User: What is the target?

Expert: It is a bacterial protein, or one domain of it, annotated as "RNA signal recognition particle 4.5S RNA".

User: Where does this antibody Fv sit on it?

Target: MYIQGFLLAVPEDKKAAYAEVAMRAGHKFREYGVTEIVEAWEDDVQDGKVTDFRMATKAEAGEKIVFSWMIWPDKATAEAAHAKMEGDPFWDMDAMPFDGVRMMWGGFTPLVTMGRD

Starting design: VH: DVQLQESGPSLVKPSQTLSLTCSVTGDSVSSRVWSWIRKFPGNRLEYMGYVLNTGNTGYNPSLKSRISITRDTSKNQYYLDLNSVTTEDTATYYCANVYRNYWGQGTLVTVSA VL: DIVLTQSPATLSVTPGNSVSLSCRASQSVYDFLHWYQQKSHESPRLLIKYATTLHSGIPSRFSGSGSGTDFTLSINSVETEDFGMYFCQQDFTEIITFGGGTKLEIK

Predicted structure:
Amino acid sequence: MYIQGFLLAVPEDKKAAYAEVAMRAGHKFREYGVTEIVEAWEDDVQDGKVTDFRMATKAEAGEKIVFSWMIWPDKATAEAAHAKMEGDPFWDMDAMPFDGVRMMWGGFTPLVTMGRD
Amino acid sequence: DVQLQESGPSLVKPSQTLSLTCSVTGDSVSSRVWSWIRKFPGNRLEYMGYVLNTGNTGYNPSLKSRISITRDTSKNQYYLDLNSVTTEDTATYYCANVYRNYWGQGTLVTVSA
Amino acid sequence: DIVLTQSPATLSVTPGNSVSLSCRASQSVYDFLHWYQQKSHESPRLLIKYATTLHSGIPSRFSGSGSGTDFTLSINSVETEDFGMYFCQQDFTEIITFGGGTKLEIK
């Protein structure tokens, strides 16, 4: 199991546009072999003294936090998917509904796992 | 405003190479996906292939060994080469970016002895 | 290699009547299905993107529906300028494919 995480700020009036792009991207990632995708929209994001989700993303007024992850069967599949993205003309999309420069992402190996119930 | 214009021969002999140029204005050849599409006399459309903003290409399997798509970023042009043509390659050829709805006017190429 | 099958091949209609054109995909393309009109000696004109979204500048008498494998283009109250070829096109796969087309002609 290999995990890719994403954290970004999306203008609230772009929520529907983000969901449409995320859905189409999700179908492509399913073809590339992803096992789970979650795109989570801010509900109750707490303010911190030293840091918080809003500070980390440099969220601007009117933006909401999106916390997302993809679970792959293994790192090799995730790396192969990245190569497939570079060869897929679908990703020649204009006008992302968020500022991609402020998006952060990374890959993670599981430390502890428990099942969904 | 983005404009695409096909240019090249209107007549090509069988067994020769069909070579077409697409001139792009209003956008960069190096920052987009660019494609060739053809329409046969019976109104059938066929996607021939593409070149990515990275320079990587993808070709329709039906044309695999005969097709080459290249670009020249200094001229802001991209090209189609189709080798070993037959009369079945007679078609109107379009340059396009289908994802952004950019289409050239099309150029009819007849393959005839 | 996703095959798009359009039916009928030809559709004769009196102006003012409504019509529906069918496109069936050999496997799911989700909503990655688009509709074009093409008149003689013209480039394809995008009508509907992502199965249901009307393209900017297209008259509201055009509409699209469906998802997965079965898609429909509807034209409410056909006008004389609507006669021509109609194509569906999928871009879910790396190599785009088109349907065989439906010819809309005057009855």
């Amino acid at each position: 199991m290999y995990i890719q995480g994403f954290l970004l700020a999306v203008p609230e009036d772009k929520k529907a546009a983000y969901a449409e792009v995320a859905m189409r991207a999700g179908h492509k990632f399913r073809e590339y072999g992803v096992t789970e995708i979650v795109e989570a929209w801010e509900d109750d994001v707490q303010d911190g003294k030293v840091t918080d989700f809003r500070m980390a993303t440099k969220a601007e007024a009117g933006e909401k936090i999106v916390f997302s992850w993809m679970i792959w069967p293994d790192k090799a599949t995730a790396e192969a998917a990245h190569a497939k993205m570079e060869g897929d003309p679908f990703w020649d999309m204009d006008a992302m509904p968020f500022d991609g420069v402020r998006m952060m992402w990374g890959g993670f190996t599981p430390l502890v796992t428990m099942g969904r119930d | 405003d983005v404009q695409l214009q096909e240019s090249g021969p209107s007549l090509v002999k069988p067994s020769q190479t069909l070579s077409l140029t697409c001139s792009v204005t209003g956008d960069s050849v190096s920052s987009r996906v660019w494609s060739w599409i053809r329409k046969f006399p019976g109104n059938r459309l066929e996607y021939m292939g593409y070149v990515l903003n990275t320079g990587n290409t993808g070709y329709n399997p039906s044309l695999k060994s005969r097709i080459s798509i290249t670009r020249d970023t200094s001229k802001n042009q991209y090209y189609l080469d189709l080798n070993s043509v037959t009369t079945e390659d007679t078609a109107t050829y379009y340059c396009a970016n289908v994802y952004r709805n950019y289409w050239g006017q099309g150029t009819l190429v007849t393959v005839s002895a | 290699d996703i095959v798009l099958t359009q039916s009928p091949a030809t559709l004769s209609v009196t102006p003012g009547n409504s019509v529906s054109l069918s496109c069936r995909a050999s496997q799911s393309v989700y909503d990655f299905l688009h509709w074009y009109q093409q008149k003689s000696h013209e480039s394809p004109r995008l009508l509907i993107k992502y199965a249901t979204t009307l393209h900017s500048g297209i008259p509201s008498r055009f509409s699209g529906s469906g998802s997965g494998t079965d898609f429909t283009l509807s034209i409410n109250s056909v006008e004389t300028e609507d006669f021509g070829m109609y194509f569906c096109q999928q871009d879910f796969t790396e190599i785009i494919t088109f349907g065989g087309g439906t010819k809309l002609e005057i009855k």

Expert: It covers a helical face, Glu20 to Glu31, and a helix-and-loop stretch, Glu86 to Asp94. All structures and binding effects here are computed, not measured. Numbering is sequential along each chain, and residues without a heavy-chain or light-chain label are the target's.

User: The first trial combines heavy-chain p.Tyr99Met and p.Arg100Ile (CDR-H3) with light-chain p.Tyr30Asn (CDR-L1). The old residues respectively contact Pro89 and Phe90, salt-bridge Asp92, and touch His27. Stronger or weaker?

Expert: Far weaker, by prediction, with no reliable pose. Losing aromatic packing and a charge pair together may explain it.

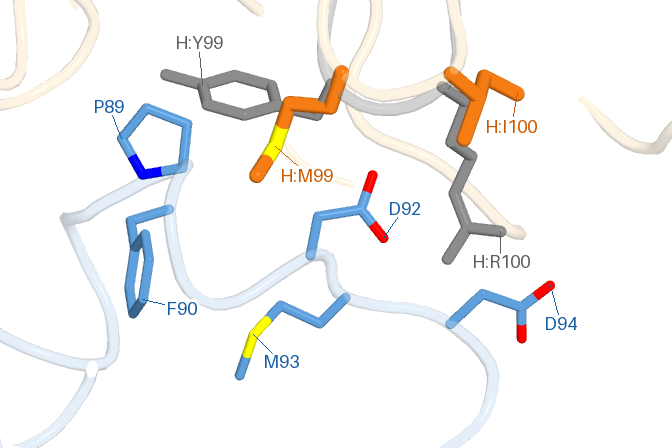
Heavy-chain p.Tyr99Met and p.Arg100Ile overlaid on the earlier pose near Pro89, Phe90 and Asp92, with old side chains gray, new ones orange and target residues blue. The close-ups each come from a single predicted structure, whose polar contacts are dashed; the text follows the consensus of the predictions, so the two can differ.

User: Heavy-chain p.Arg32Trp replaces a CDR-H1 arginine that grazes Asp92. Does the binder stick better?

Expert: No, predicted binding is far worse, and placement is uncertain. Positive charge may matter beside this acidic loop, or tryptophan may be too bulky.

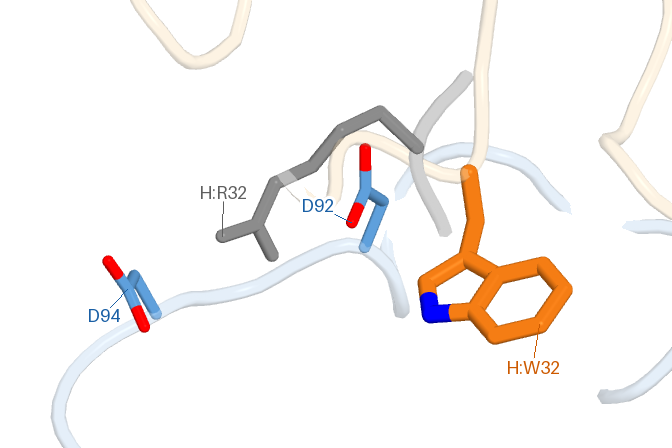
Heavy-chain p.Arg32Trp overlaid on the earlier pose near Asp92 and Asp94.

User: Predict the outcome of heavy-chain p.Ser31Pro and p.Val33Leu (CDR-H1) with light-chain p.Asp31Tyr (CDR-L1). The serine skims Asp92, the valine contacts Pro89 and Asp92, and the aspartate salt-bridges Arg24.

Expert: Complex formation is predicted to be strongly disfavoured, with no dependable pose. Tyrosine cannot keep that salt bridge, and proline may distort CDR-H1.

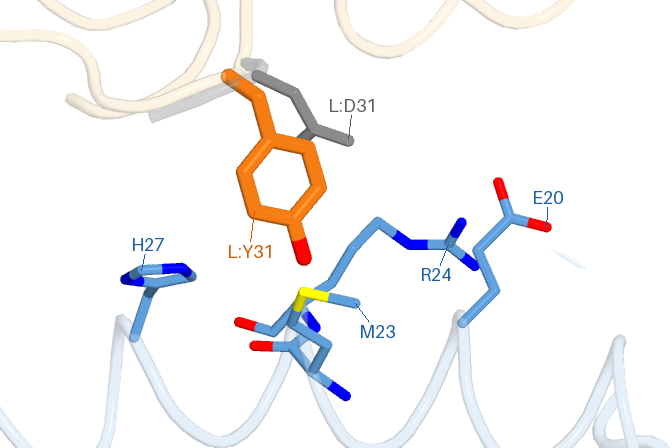
Light-chain p.Asp31Tyr near Glu20, Arg24 and His27.

User: Do heavy-chain p.Ser31Leu and p.Tyr50Pro with light-chain p.Phe32Pro weaken the interaction? The CDR-H2 tyrosine touches Pro89 and hydrogen-bonds to Gly87's backbone; the CDR-L1 phenylalanine rests against Arg24, His27, Lys28 and Phe90.

Expert: Yes, greatly, in the prediction, and no pose is trustworthy. The prolines remove aromatic rings and may strain the backbone.

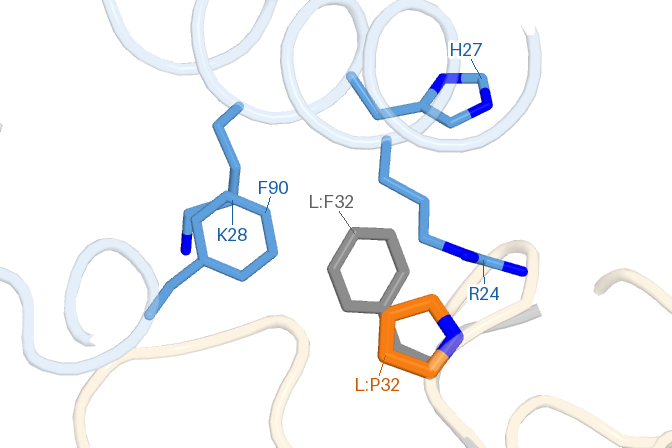
Light-chain p.Phe32Pro overlaid on the earlier pose near Arg24, His27, Lys28 and Phe90.

User: How do heavy-chain p.Ser31Gly and light-chain p.Asp31Tyr and p.Phe32Leu, at those same contacts, change affinity?

Expert: They are expected to lower it sharply, leaving placement unresolved. The lost Arg24 salt bridge is again a suspect, though not isolated.

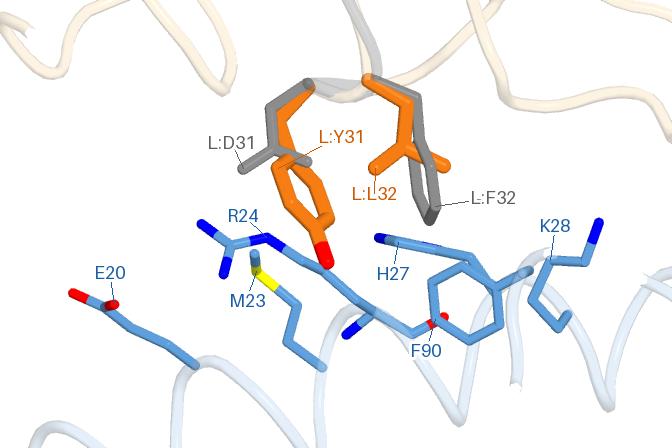
Light-chain p.Phe32Leu and p.Asp31Tyr overlaid on the earlier pose near Arg24, His27 and Phe90.

User: Take heavy-chain p.Tyr50Phe, p.Leu52Gly and p.Arg100Gln, where the CDR-H2 leucine covers Gly87 and Pro89. Stronger or weaker?

Expert: Predicted far weaker, without a credible pose. Removing a hydroxyl, hydrophobic cover and Asp92's charge partner probably loosens the hold on that loop.

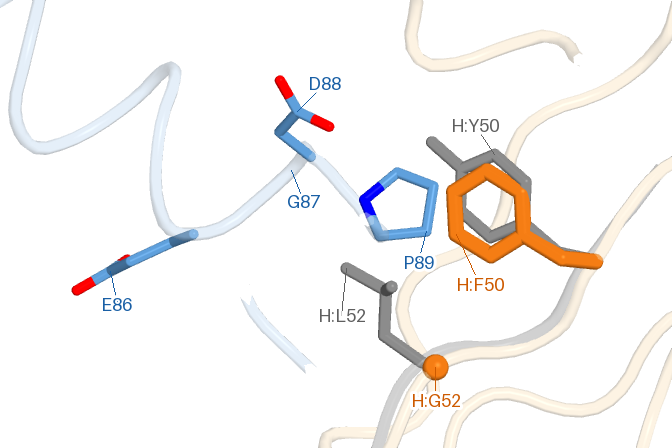
Heavy-chain p.Leu52Gly and p.Tyr50Phe overlaid on the earlier pose near Gly87 and Pro89.

User: Heavy-chain p.Asn53Lys changes a CDR-H2 residue with no steady target contact. Does binding improve?

Expert: Yes, predicted binding improves greatly, making this the running best. The lysine makes no steady contact either, so contacts don't explain it; longer-range attraction to the acidic loop is possible.

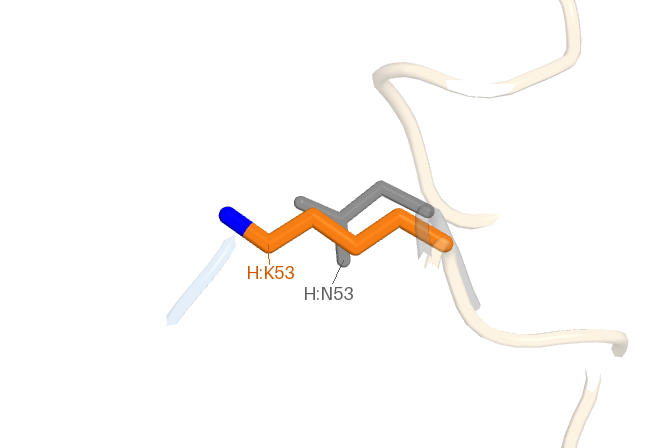
Heavy-chain p.Asn53Lys, with no target residue close enough to draw.

User: Predict the outcome of heavy-chain p.Val33Ile with light-chain p.Phe32Tyr and p.Tyr50Asp. The valine's backbone hydrogen-bonds to Asp92, and the outgoing CDR-L2 tyrosine leans on Arg24.

Expert: Complex formation is predicted to be disfavoured against the running best. Light-chain Tyr32 hydrogen-bonds to His27 and Arg24's backbone, and heavy-chain Lys53 pairs with Asp92. However, the isoleucine loses the backbone bond and the aspartate hardly reaches Arg24, which may outweigh those gains.

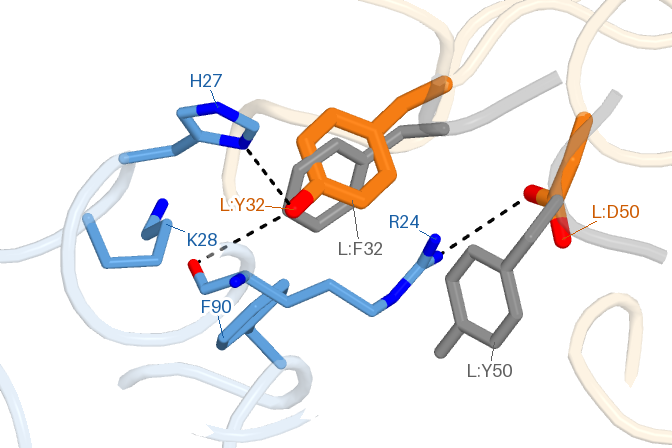
Light-chain p.Phe32Tyr and p.Tyr50Asp near Arg24, His27 and Phe90.

User: Do heavy-chain p.Arg32Asn and p.Val33Arg with light-chain p.Phe92Ala weaken the interaction? Both heavy-chain residues now touch Asp92; the CDR-L3 phenylalanine lies against His27, Lys28 and Glu31.

Expert: Yes, the modelled interaction is far weaker. The new arginine salt-bridges Asp92, but the asparagine loses contact, alanine keeps only a backbone bond to Lys28, and heavy-chain Tyr50 and Leu52 leave Pro89. The new charge pair seemingly cannot replace that packing.

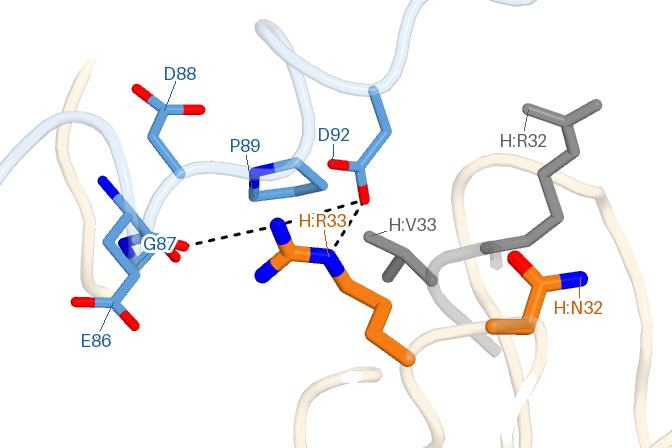
Heavy-chain p.Val33Arg and p.Arg32Asn near Glu86, Gly87, Pro89 and Asp92.

User: How does light-chain p.Thr93Ser, at a CDR-L3 residue brushing Lys28, change affinity?

Expert: Predicted affinity is about unchanged, so the running best stays. Serine loses that faint contact, which apparently contributes little.

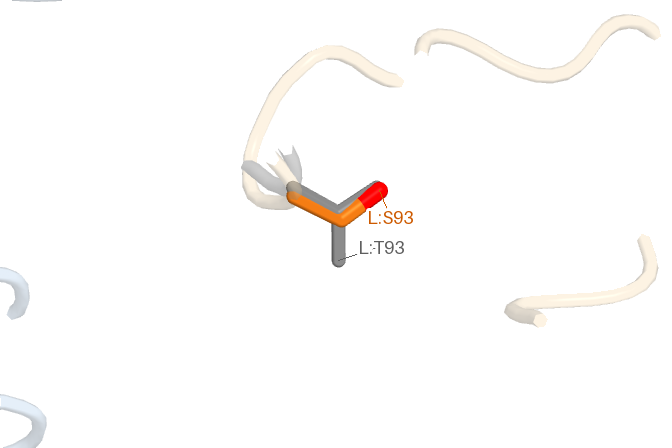
Light-chain p.Thr93Ser, with no target residue close enough to draw.

User: Consider heavy-chain p.Thr54Asn (CDR-H2) with light-chain p.Phe32Val and p.Glu94Lys (CDR-L3). The threonine has no steady contact, the phenylalanine spans the helical face and Phe90, and the glutamate touches Asp88 and Pro89. Stronger or weaker?

Expert: Predicted stronger, and it becomes the running best. The asparagine grazes Glu86, while valine keeps Arg24 and Phe90. Lysine retains the packing without a like charge beside Asp88, a plausible benefit, though no edit is isolated. Light-chain Lys49 also pairs with Asp94, replacing heavy-chain Arg100 there, and light-chain Phe92 reaches Phe90.

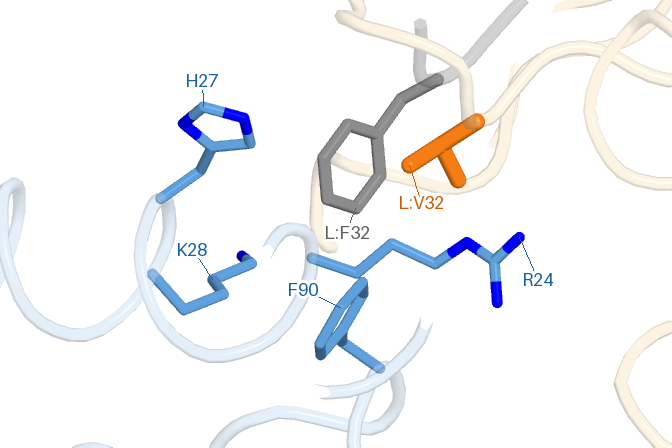
Light-chain p.Phe32Val near Arg24, His27, Lys28 and Phe90.

User: Does heavy-chain p.Asn56Gly (CDR-H2) with light-chain p.Asp91Ser and p.Phe92Trp (CDR-L3) improve binding? The asparagine has no steady contact, the aspartate skims Phe90, and the phenylalanine covers His27, Lys28, Glu31 and Phe90.

Expert: Yes, predicted binding improves, and these edits carry forward. Glycine and serine add no contacts, while tryptophan keeps the packing and hydrogen-bonds to Glu31. Its ring NH may help, as might shedding an acidic residue.

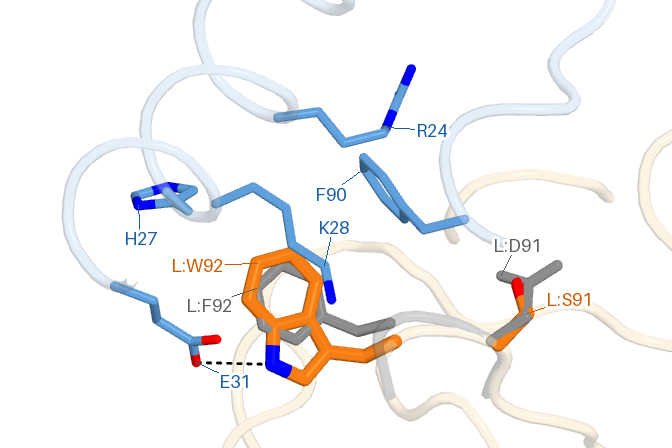
Light-chain p.Phe92Trp and p.Asp91Ser near His27, Lys28, Glu31 and Phe90.

User: Predict the outcome of heavy-chain p.Asn54Ser, where asparagine just reaches Glu86.

Expert: Complex formation is predicted to be essentially unaffected, and the running best stays. Serine drops the contact, suggesting it matters little.

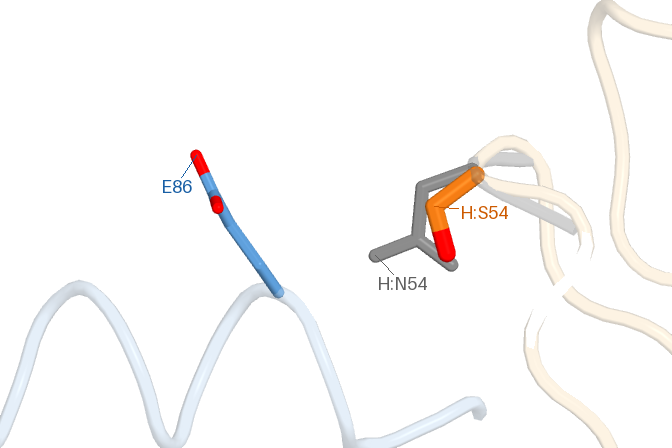
Heavy-chain p.Asn54Ser near Glu86.

User: Do heavy-chain p.Tyr99Ser and light-chain p.Tyr30Leu and p.Asp31Glu weaken the interaction? The first tyrosine covers Pro89, Phe90 and Asp92, the second touches His27, and the aspartate pairs with Arg24.

Expert: Yes, it is predicted to weaken. Leucine and glutamate keep their partners, but serine only hydrogen-bonds to Asp92's backbone, and light-chain Val32 leaves Phe90. Lost hydrophobic packing is the likeliest cause.

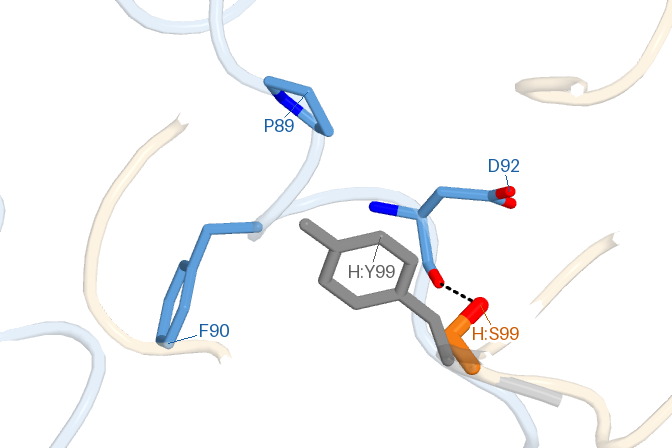
Heavy-chain p.Tyr99Ser near Pro89, Phe90 and Asp92.

User: How do heavy-chain p.Leu52Phe and p.Asn97Arg with light-chain p.Asp31Lys change affinity? The leucine covers Gly87 and Pro89, the CDR-H3 asparagine hydrogen-bonds to Asp92, and the aspartate salt-bridges Arg24.

Expert: Predicted affinity falls sharply. Phenylalanine adds contact with Asp88, but arginine scarcely meets Asp92, lysine loses Arg24, and neighbouring packing slips. Charge repulsion and crowding may both contribute.

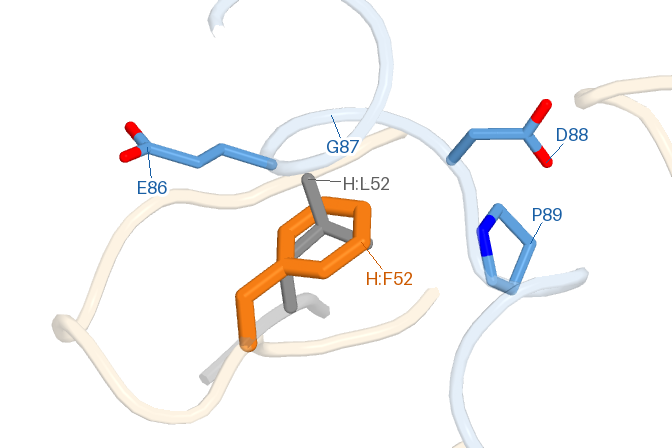
Heavy-chain p.Leu52Phe near Gly87, Asp88 and Pro89.

User: Take heavy-chain p.Val33His with light-chain p.Lys49Trp and p.Lys94Trp. The valine holds Pro89 and Asp92, the framework lysine now lacks steady contact, and the CDR-L3 lysine touches Asp88 and Pro89. Stronger or weaker?

Expert: Predicted far weaker. Histidine adds a hydrogen bond to Asp92, light-chain Trp49 makes no steady contact, and light-chain Trp94 loses Asp88. These contacts hardly explain so large a drop; removing positive charge near the acidic loop might.

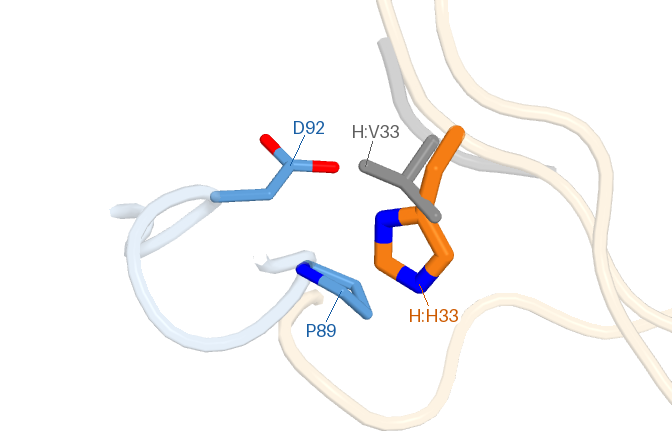
Heavy-chain p.Val33His near Pro89 and Asp92.

User: Which design is best overall?

Expert: The one carrying heavy-chain p.Asn53Lys, p.Thr54Asn and p.Asn56Gly with light-chain p.Phe32Val, p.Asp91Ser, p.Phe92Trp and p.Glu94Lys. It is predicted to bind far better than the start, with a confidently modelled interface.

Final design: VH: DVQLQESGPSLVKPSQTLSLTCSVTGDSVSSRVWSWIRKFPGNRLEYMGYVLKNGGTGYNPSLKSRISITRDTSKNQYYLDLNSVTTEDTATYYCANVYRNYWGQGTLVTVSA VL: DIVLTQSPATLSVTPGNSVSLSCRASQSVYDVLHWYQQKSHESPRLLIKYATTLHSGIPSRFSGSGSGTDFTLSINSVETEDFGMYFCQQSWTKIITFGGGTKLEIK

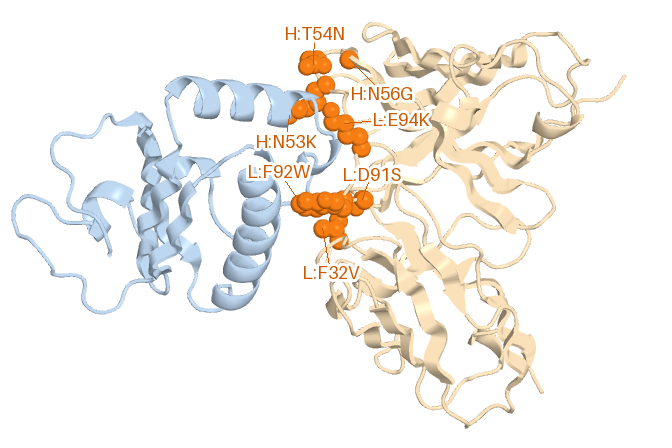
The whole final complex, target pale blue and binder pale orange, with side chains differing from the start as orange spheres.

User: What does this target want from a binder?

Expert: The predictions favour hydrophobic cover around Pro89 and Phe90, from heavy-chain Val33, Tyr50, Leu52 and Tyr99 and light-chain Val32. Asp92 suits a hydrogen-bond donor and a positive charge, heavy-chain Asn97 and Arg100. Heavy-chain Lys53 brings the clearest single gain, and light-chain Lys94 suits the same acidic stretch.

On the helical face, they favour an acid at light-chain position 31 for Arg24, and aromatic rings at light-chain Tyr30, Tyr50 and Trp92. Heavy-chain position 54 and light-chain position 93 tolerate serine.

They disfavour tryptophan at heavy-chain position 32 and, judging from combined edits, prolines at the interface, enlarging heavy-chain Val33, breaking the Arg24 salt bridge, and trading aromatic packing or positive charge for an extra polar contact.